# Design review: an antibody Fv against magnesium-dependent phosphatase-1

Target, magnesium-dependent phosphatase-1 from Sulfolobaceae: MIKIVVFDADKTLWDHYNISIFKKPYKLINENSIEDSEGNRLTLFPEVRDTLKSLKDMGLFIGLATWNLPEKTYEILDLLKIREYFDIITSKDYPFKFIFIAEIIDKMREKGIYLKPDEIMFIDDRRVHFGNTWLYLGNIKCLEMWSDIIHHKQILEKIKSF

Starting Fv: VH: EVQLVQSGAEVKKPGESLKISCKGSGYDVDYSNIGWVRQMPGKGLEWMGMIAFANGAARYSPSFQGQVTISADKSITTAYLQWSSLKASDTAMYYCARVEGYPVTDEDLPWGQGTLVTVSS VL: DIVMTQTPLSSPVTLGQPASISCRSSQSLVEGYTYTFLSWLQQRPGQPPRLLIYKVSDRASGVPDRFSGSGAGTDFTLKISRVEAEDVGVYYCMQNDLGLYTFGGGTKVEIK

Folding the sequences together gives this model.
Amino acid sequence: MIKIVVFDADKTLWDHYNISIFKKPYKLINENSIEDSEGNRLTLFPEVRDTLKSLKDMGLFIGLATWNLPEKTYEILDLLKIREYFDIITSKDYPFKFIFIAEIIDKMREKGIYLKPDEIMFIDDRRVHFGNTWLYLGNIKCLEMWSDIIHHKQILEKIKSF
Amino acid sequence: EVQLVQSGAEVKKPGESLKISCKGSGYDVDYSNIGWVRQMPGKGLEWMGMIAFANGAARYSPSFQGQVTISADKSITTAYLQWSSLKASDTAMYYCARVEGYPVTDEDLPWGQGTLVTVSS
Amino acid sequence: DIVMTQTPLSSPVTLGQPASISCRSSQSLVEGYTYTFLSWLQQRPGQPPRLLIYKVSDRASGVPDRFSGSGAGTDFTLKISRVEAEDVGVYYCMQNDLGLYTFGGGTKVEIK
Repeated sequence: MIKIVVFDADKTLWDHYNISIFKKPYKLINENSIEDSEGNRLTLFPEVRDTLKSLKDMGLFIGLATWNLPEKTYEILDLLKIREYFDIITSKDYPFKFIFIAEIIDKMREKGIYLKPDEIMFIDDRRVHFGNTWLYLGNIKCLEMWSDIIHHKQILEKIKSF
Repeated sequence: EVQLVQSGAEVKKPGESLKISCKGSGYDVDYSNIGWVRQMPGKGLEWMGMIAFANGAARYSPSFQGQVTISADKSITTAYLQWSSLKASDTAMYYCARVEGYPVTDEDLPWGQGTLVTVSS
Repeated sequence: DIVMTQTPLSSPVTLGQPASISCRSSQSLVEGYTYTFLSWLQQRPGQPPRLLIYKVSDRASGVPDRFSGSGAGTDFTLKISRVEAEDVGVYYCMQNDLGLYTFGGGTKVEIK
């Protein structure tokens, strides 16, 4: 049974490919959209907010493994008012996603939560990250966003089917 | 309207087993978690642990780990709190509450009416 | 584990006067990977607890605006601007860290 869902951010939670190019200040355009000082925009995908809440209501943990600087990640999550859904965030300017997932496993273990690989779901729009995840961390349930799932509420169905 | 109805008061002797229940209605069981809270006579609230119906996972406060069993029957939307061998110090009011995962997001944090458990020789 | 410490233990108040209840956490509720919110419960005599304030400062449905919550980091406050007879009871702060809830020790509000 799945106990934690780990998300990537760019192109997985929101439509922008790389928030590292965003420049302060940031502002809300609406509840789901942010614009930076240079006119770059991102928008949460429509079902993201409801899906995050549903995962929490199922009693699951939610992690974020993102290739971005922590301060920028936190500020954008705070503006969108979704930071509260994430139990653990690994956000670094570092290219190897399996390291972030390993760090999540270690931090959860420090809190007395022991996760087997098949209890972890990892969702990323880039399948290229899955090979090393399996090689180093075991049989983690990796799903490619926009291929294995094409809208976020399908995550809930996938969890129930495992 | 969410409702939690607990089983009735219990009078027990030390060493006896006991299983009390919390039956819910008015919500989707797959998106519900039930917590158990002890309140000893004249004392404050103590978190015992919780269970998620979706996956049957229970998590206990360290003080209660190994002291009680929390379980659920998803088919009847019921959570249970169980002792294999009661002690006089288990005399207390026991509440269940429907807790959202995290965070608590609105006013809808319903509590059961409580189950008074009295353990005396 | 995060420990929640409430003061005062008892708050006798004249009707219509303000009351203030403090809650301190043993560590910041928004430090590192910890991101949790403080909540407040009210337990009237002979009744189950009920949610009063969530997310530090948001009132639950049906809670009068004389109740307000504030704070950040480790220090949080519940204020009752004008205490009424129906406000008698015990107030608890509460937080949730990865499914481990903890309560403050409680503050009894009573009319003197």

The site centred on the target's helix from Lys53 to Met58 and the following residues through Phe61. Around it lay the target's hydrophobic Met1 and Ile113 and its charged Glu84, Lys111 and Lys160. In the starting design, the heavy chain covered the helix and Lys160, while the light chain lay across Glu84, Phe61 and Lys111.

All structures and binding outcomes described here came from computation, not measurement. Residues are numbered sequentially along each chain, not by an antibody scheme.

## Light-chain Y35F

The light-chain Y35F variant was predicted to bind worse than the starting design and was dropped. Tyr35, in CDR-L1, had rested against the target's Arg83 and Glu84. Phenylalanine kept the ring but lacked the hydroxyl, and the Fv could no longer be placed reliably. The hydroxyl may have suited these charged neighbours, although it had made no modelled hydrogen bond to them.

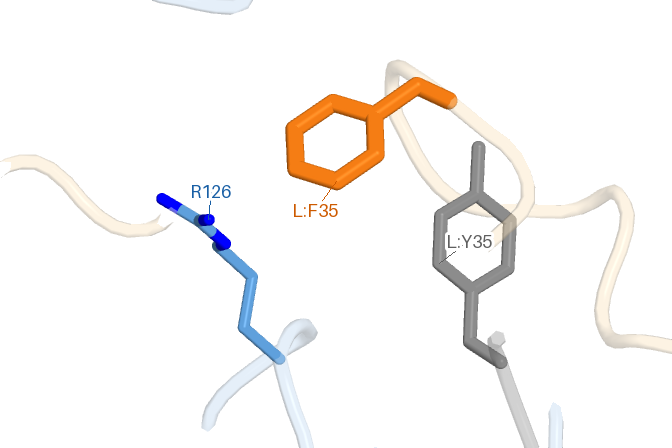
Light-chain Y35F near target Arg126, with the earlier binder overlaid on the new pose, the old side chain gray, the new one orange and the target blue. These views use one predicted model apiece and draw its polar contacts as dashes; the text goes by what most predictions agree on, which may be fewer bonds.

## Light-chain L98Q

Predicted affinity decreased sharply after light-chain L98Q. Leu98, in CDR-L3, had nestled among the target's Phe61, Asp87, Lys111 and Ile113, whereas glutamine gave no dependable binding geometry. A polar amide was probably a poor match for the hydrophobic surface of Phe61 and Ile113. Leucine stayed.

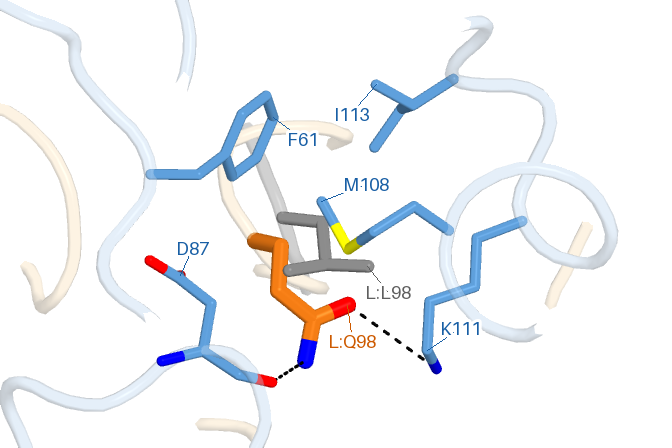
Light-chain L98Q with target Phe61, Asp87, Met108, Lys111 and Ile113.

## Light-chain G32D

Light-chain G32D was modelled as a better binder than the starting design and became the running best. Gly32, in CDR-L1, had only grazed the target's Tyr74, while Asp32 formed a backbone hydrogen bond with the target's Arg83. Replacing glycine may have steadied the loop, and a negative charge plausibly suited the nearby arginine.

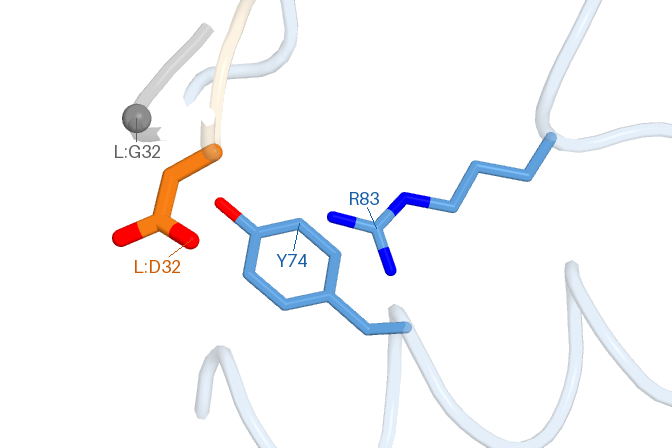
Light-chain G32D with target Tyr74 and Arg83.

## Heavy-chain D30Y, E100N and Y102N

For heavy-chain D30Y, E100N and Y102N together, predicted binding was far lower, and none was kept. In the running best, Asp30 of CDR-H1 had formed a salt bridge with target Lys160. In CDR-H3, Glu100 had sat near the like-charged target Asp57, and Tyr102 had packed against and hydrogen-bonded to target Glu84. The variant's placement was uncertain. Losing two polar interactions may have outweighed any relief of repulsion, but no single substitution could be blamed.

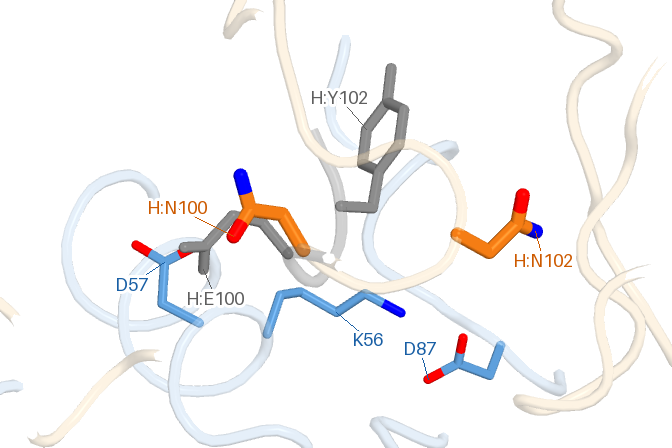
Heavy-chain Y102N and E100N, overlaid on the new pose with target Lys56, Asp57 and Asp87.

## Light-chain F37K

Light-chain F37K was a large predicted loss for binding and was discarded. Phe37, in CDR-L1, had lain against target Glu84. Lysine could in principle have paired with that acid, yet no convincing complex emerged. The ring may have supported the surrounding loops, or a second positive charge may have crowded light-chain Lys55, which had paired with Glu84 in the starting design.

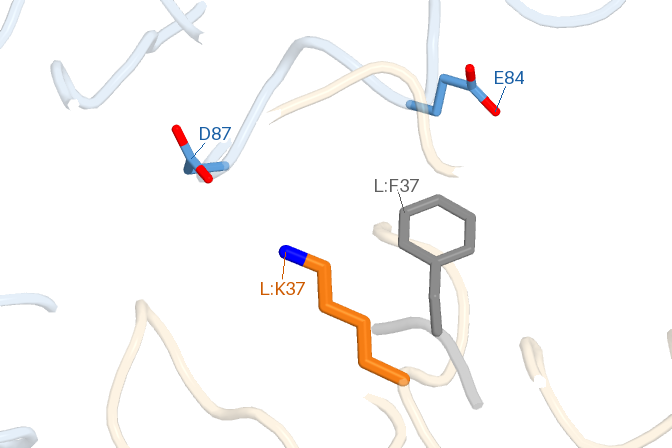
Light-chain F37K with target Glu84 and Asp87.

## Light-chain Y33T

The light-chain Y33T variant brought neither gain nor loss in predicted binding, so the running best stood. Tyr33, in CDR-L1, had made only glancing contact with the target's Tyr74, Asp87, Ile88, Ile89 and Lys107, and threonine made no consistent contact. The large ring apparently contributed little in this background.

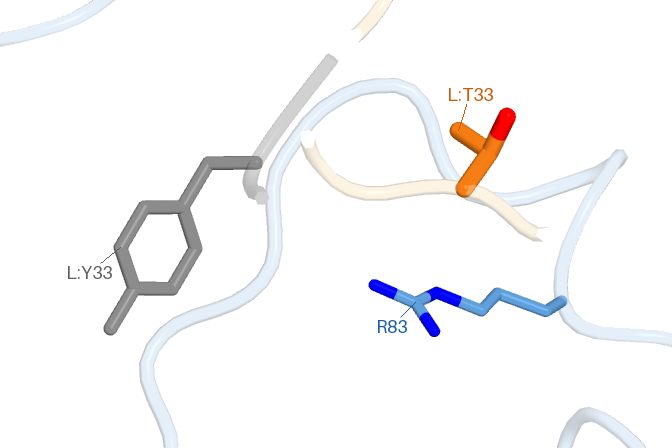
Light-chain Y33T, overlaid on the new pose with target Arg83.

## Heavy-chain D30Q and light-chain D32Y

Relative to the running best, computed affinity fell steeply after heavy-chain D30Q with light-chain D32Y, and both aspartates were retained. Heavy-chain Asp30 had paired with target Lys160, and light-chain Asp32 had made the backbone hydrogen bond with target Arg83. The variant found no reliable pose. Glutamine could not supply a salt bridge, and tyrosine may have been too bulky for its loop, but these effects were not separated.

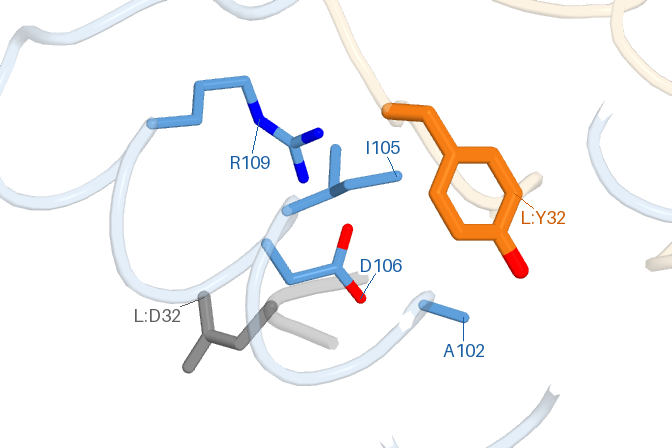
Light-chain D32Y, overlaid on the new pose with target Ala102, Ile105, Asp106 and Arg109.

## Heavy-chain E100K and P103Y, light-chain Y33S

Heavy-chain E100K and P103Y with light-chain Y33S gave a far poorer predicted binder than the running best, and the set was dropped. Heavy-chain Glu100 had been close to target Asp57, heavy-chain Pro103 had made no lasting contact, and light-chain Tyr33 had only brushed the target. Those contacts did not explain the result, and the new complex was too uncertain to interpret. One possibility is that proline had held CDR-H3 in a useful shape.

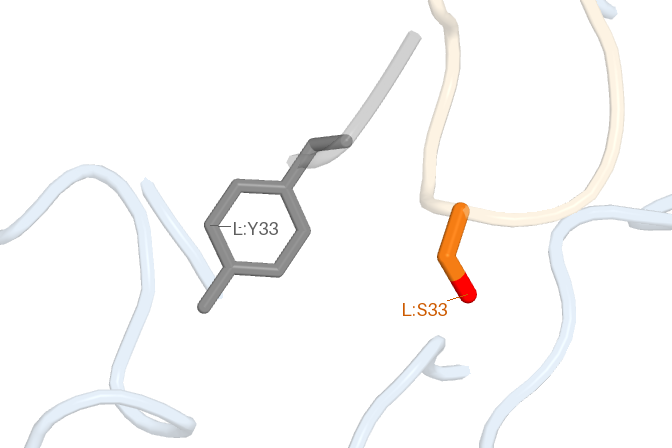
Light-chain Y33S, overlaid on the new pose, with no target residue close enough to draw.

## Heavy-chain A58T

For heavy-chain A58T, predicted binding was steady, and the running best was unchanged. Neither alanine nor threonine at this CDR-H2 position engaged the target consistently, which probably left room for the slightly larger, more polar side chain.

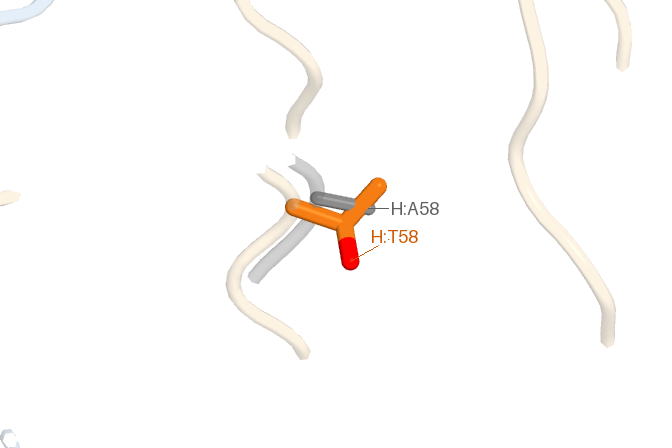
Heavy-chain A58T, with no target residue within drawing range.

## Heavy-chain A54F

Heavy-chain A54F was a predicted gain for binding and joined light-chain G32D in the running best. Ala54, in CDR-H2, had touched only target Met58. Phenylalanine kept that contact and also reached the target's Met1, Leu60, Ile159 and Lys160. The ring appeared to fill a hydrophobic patch, bordered by the lysine, that a methyl group had left mostly uncovered.

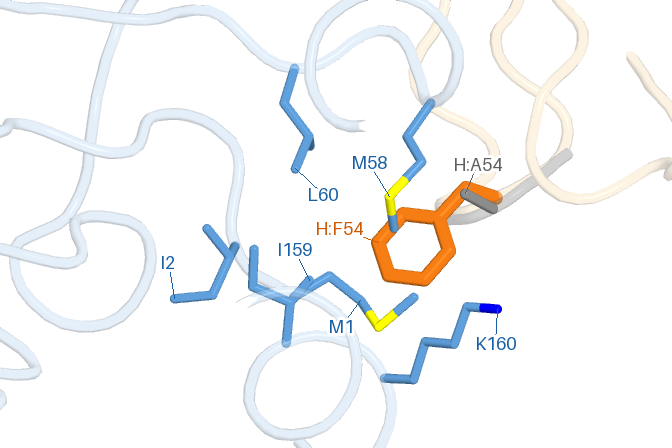
Heavy-chain A54F with target Met1, Ile2, Met58, Leu60, Ile159 and Lys160.

## Heavy-chain E100K

The heavy-chain E100K variant showed no predicted gain or loss and was not adopted. In the running best, Glu100 had formed a salt bridge with target Lys53 while sitting near target Asp57. Lysine reversed the arrangement, packing and pairing with Asp57 while approaching the like-charged Lys53. Heavy-chain Tyr31 also lost its hydrogen bond to target Lys160. Either charge met one attraction and one repulsion, which plausibly explained the tie.

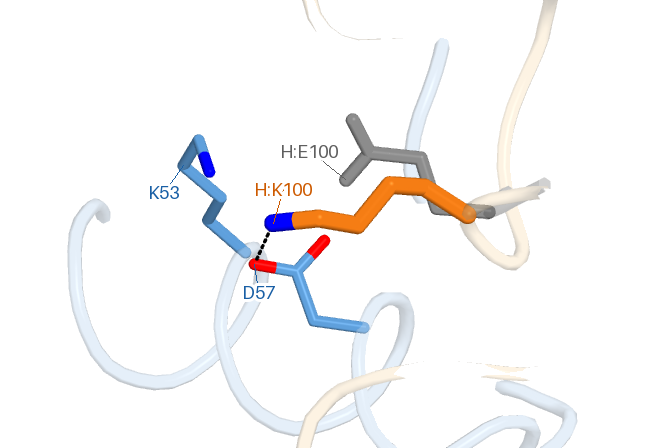
Heavy-chain E100K with target Lys53 and Asp57.

## Heavy-chain D30Y and light-chain D32F

Expected affinity decreased greatly after heavy-chain D30Y with light-chain D32F, and the pair was rejected. Heavy-chain Asp30 had still been paired with target Lys160, while light-chain Asp32 by now lay against target Tyr74 and shared a backbone hydrogen bond with it. The variant yielded no trustworthy complex. Lost negative charge or added aromatic bulk may have been responsible, at either position or both.

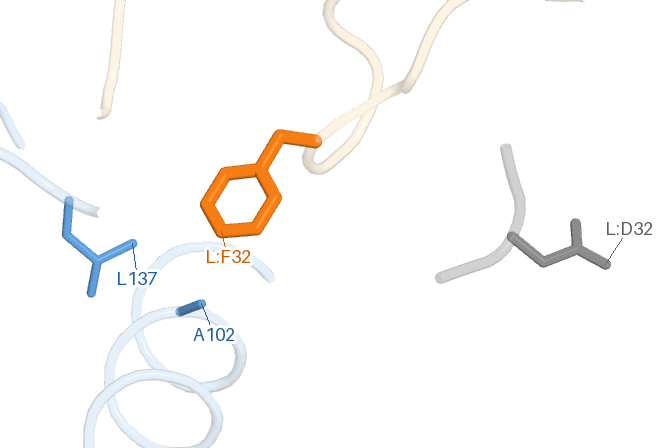
Light-chain D32F, overlaid on the new pose with target Ala102 and Leu137.

## Heavy-chain A52V and E100K, light-chain Y33N

Heavy-chain A52V and E100K with light-chain Y33N gave a better predicted binder than the running best, and all three were carried forward. In CDR-H2, Ala52 had skimmed target Met58 and Gly59, whereas valine packed against Gly59, where the absent side chain presumably left room. Heavy-chain Lys100 again traded a salt bridge with target Lys53 for one with Asp57.

Light-chain Tyr33 had, in this background, contacted target Ile88 and Lys107 and made backbone-to-backbone hydrogen bonds with Ile88 and Ile89. Asparagine kept the Ile89 bond, added another to that residue's backbone, and packed against target Tyr74 and Ile89, while light-chain Asp32 lost its packing on Tyr74. Since E100K alone had been neutral, the gain probably depended on one or both of the other substitutions.

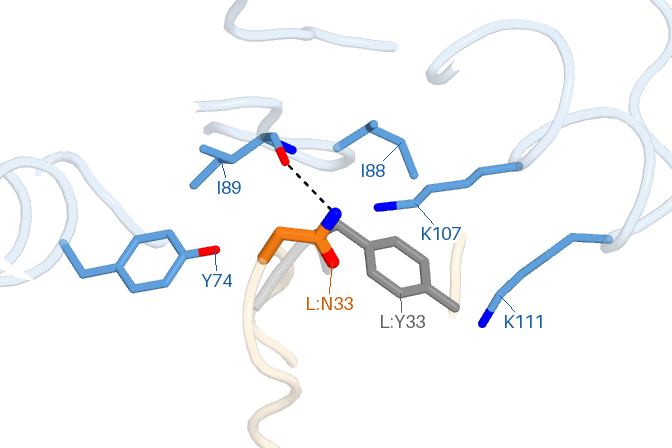
Light-chain Y33N with target Tyr74, Ile88, Ile89, Lys107 and Lys111.

## Heavy-chain A58T and L109F

For heavy-chain A58T with L109F, predicted binding was higher, and both entered the running best. Neither position made stable contact with the target before or after, and light-chain Phe37 lost its packing against target Glu84, so the contacts did not explain the gain. A58T had been neutral in an earlier background, hinting at an indirect effect of Phe109 on CDR-H3, but L109F was never tried alone.

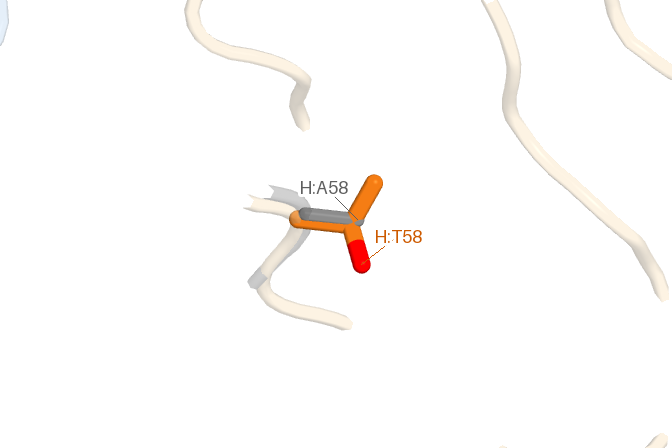
Heavy-chain A58T, with no target residue near enough to show.

## The best design

The best design carried heavy-chain A52V, A54F, A58T, E100K and L109F with light-chain G32D and Y33N. It was predicted to bind far better than the start, and its interface was modelled with confidence.

Final Fv: VH: EVQLVQSGAEVKKPGESLKISCKGSGYDVDYSNIGWVRQMPGKGLEWMGMIVFFNGATRYSPSFQGQVTISADKSITTAYLQWSSLKASDTAMYYCARVKGYPVTDEDFPWGQGTLVTVSS VL: DIVMTQTPLSSPVTLGQPASISCRSSQSLVEDNTYTFLSWLQQRPGQPPRLLIYKVSDRASGVPDRFSGSGAGTDFTLKISRVEAEDVGVYYCMQNDLGLYTFGGGTKVEIK

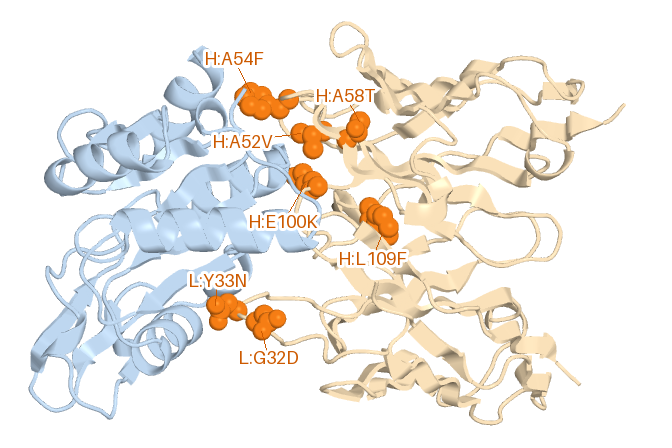
The whole final complex, with the target pale blue, the binder pale orange and side chains that differ from the start as orange spheres.

## What this target wants from a binder

The predictions favored two hydrophobic anchors: an aromatic ring at heavy-chain position 54 against the target's Met1, Met58, Leu60 and Ile159, and light-chain Leu98 against its Phe61 and Ile113. In the best design, heavy-chain Tyr31 and Ser32 held the central helix, heavy-chain Val52 covered target Gly59, and heavy-chain Asn55 and Arg59 hydrogen-bonded to the target backbone at Ile2 and Lys111.

Around these anchors, the predictions favored polar partners. Light-chain Lys55 and Asp97 paired with target Glu84 and Lys111, and light-chain Tyr35 rested on Glu84. Aspartate was preferred to glycine at light-chain position 32. Light-chain position 33 was more tolerant, ending as an asparagine hydrogen-bonded to target Tyr74, and heavy-chain position 100 accepted either glutamate or lysine.

The predictions argued against a polar replacement for light-chain Leu98, lysine at light-chain position 37, and removing the hydroxyl of light-chain Tyr35. Aromatics at light-chain position 32 and replacements of heavy-chain Asp30, Tyr102 or Pro103 also warranted caution, though these were tried only in combinations, and none of the four positions was among the final design's main contacts.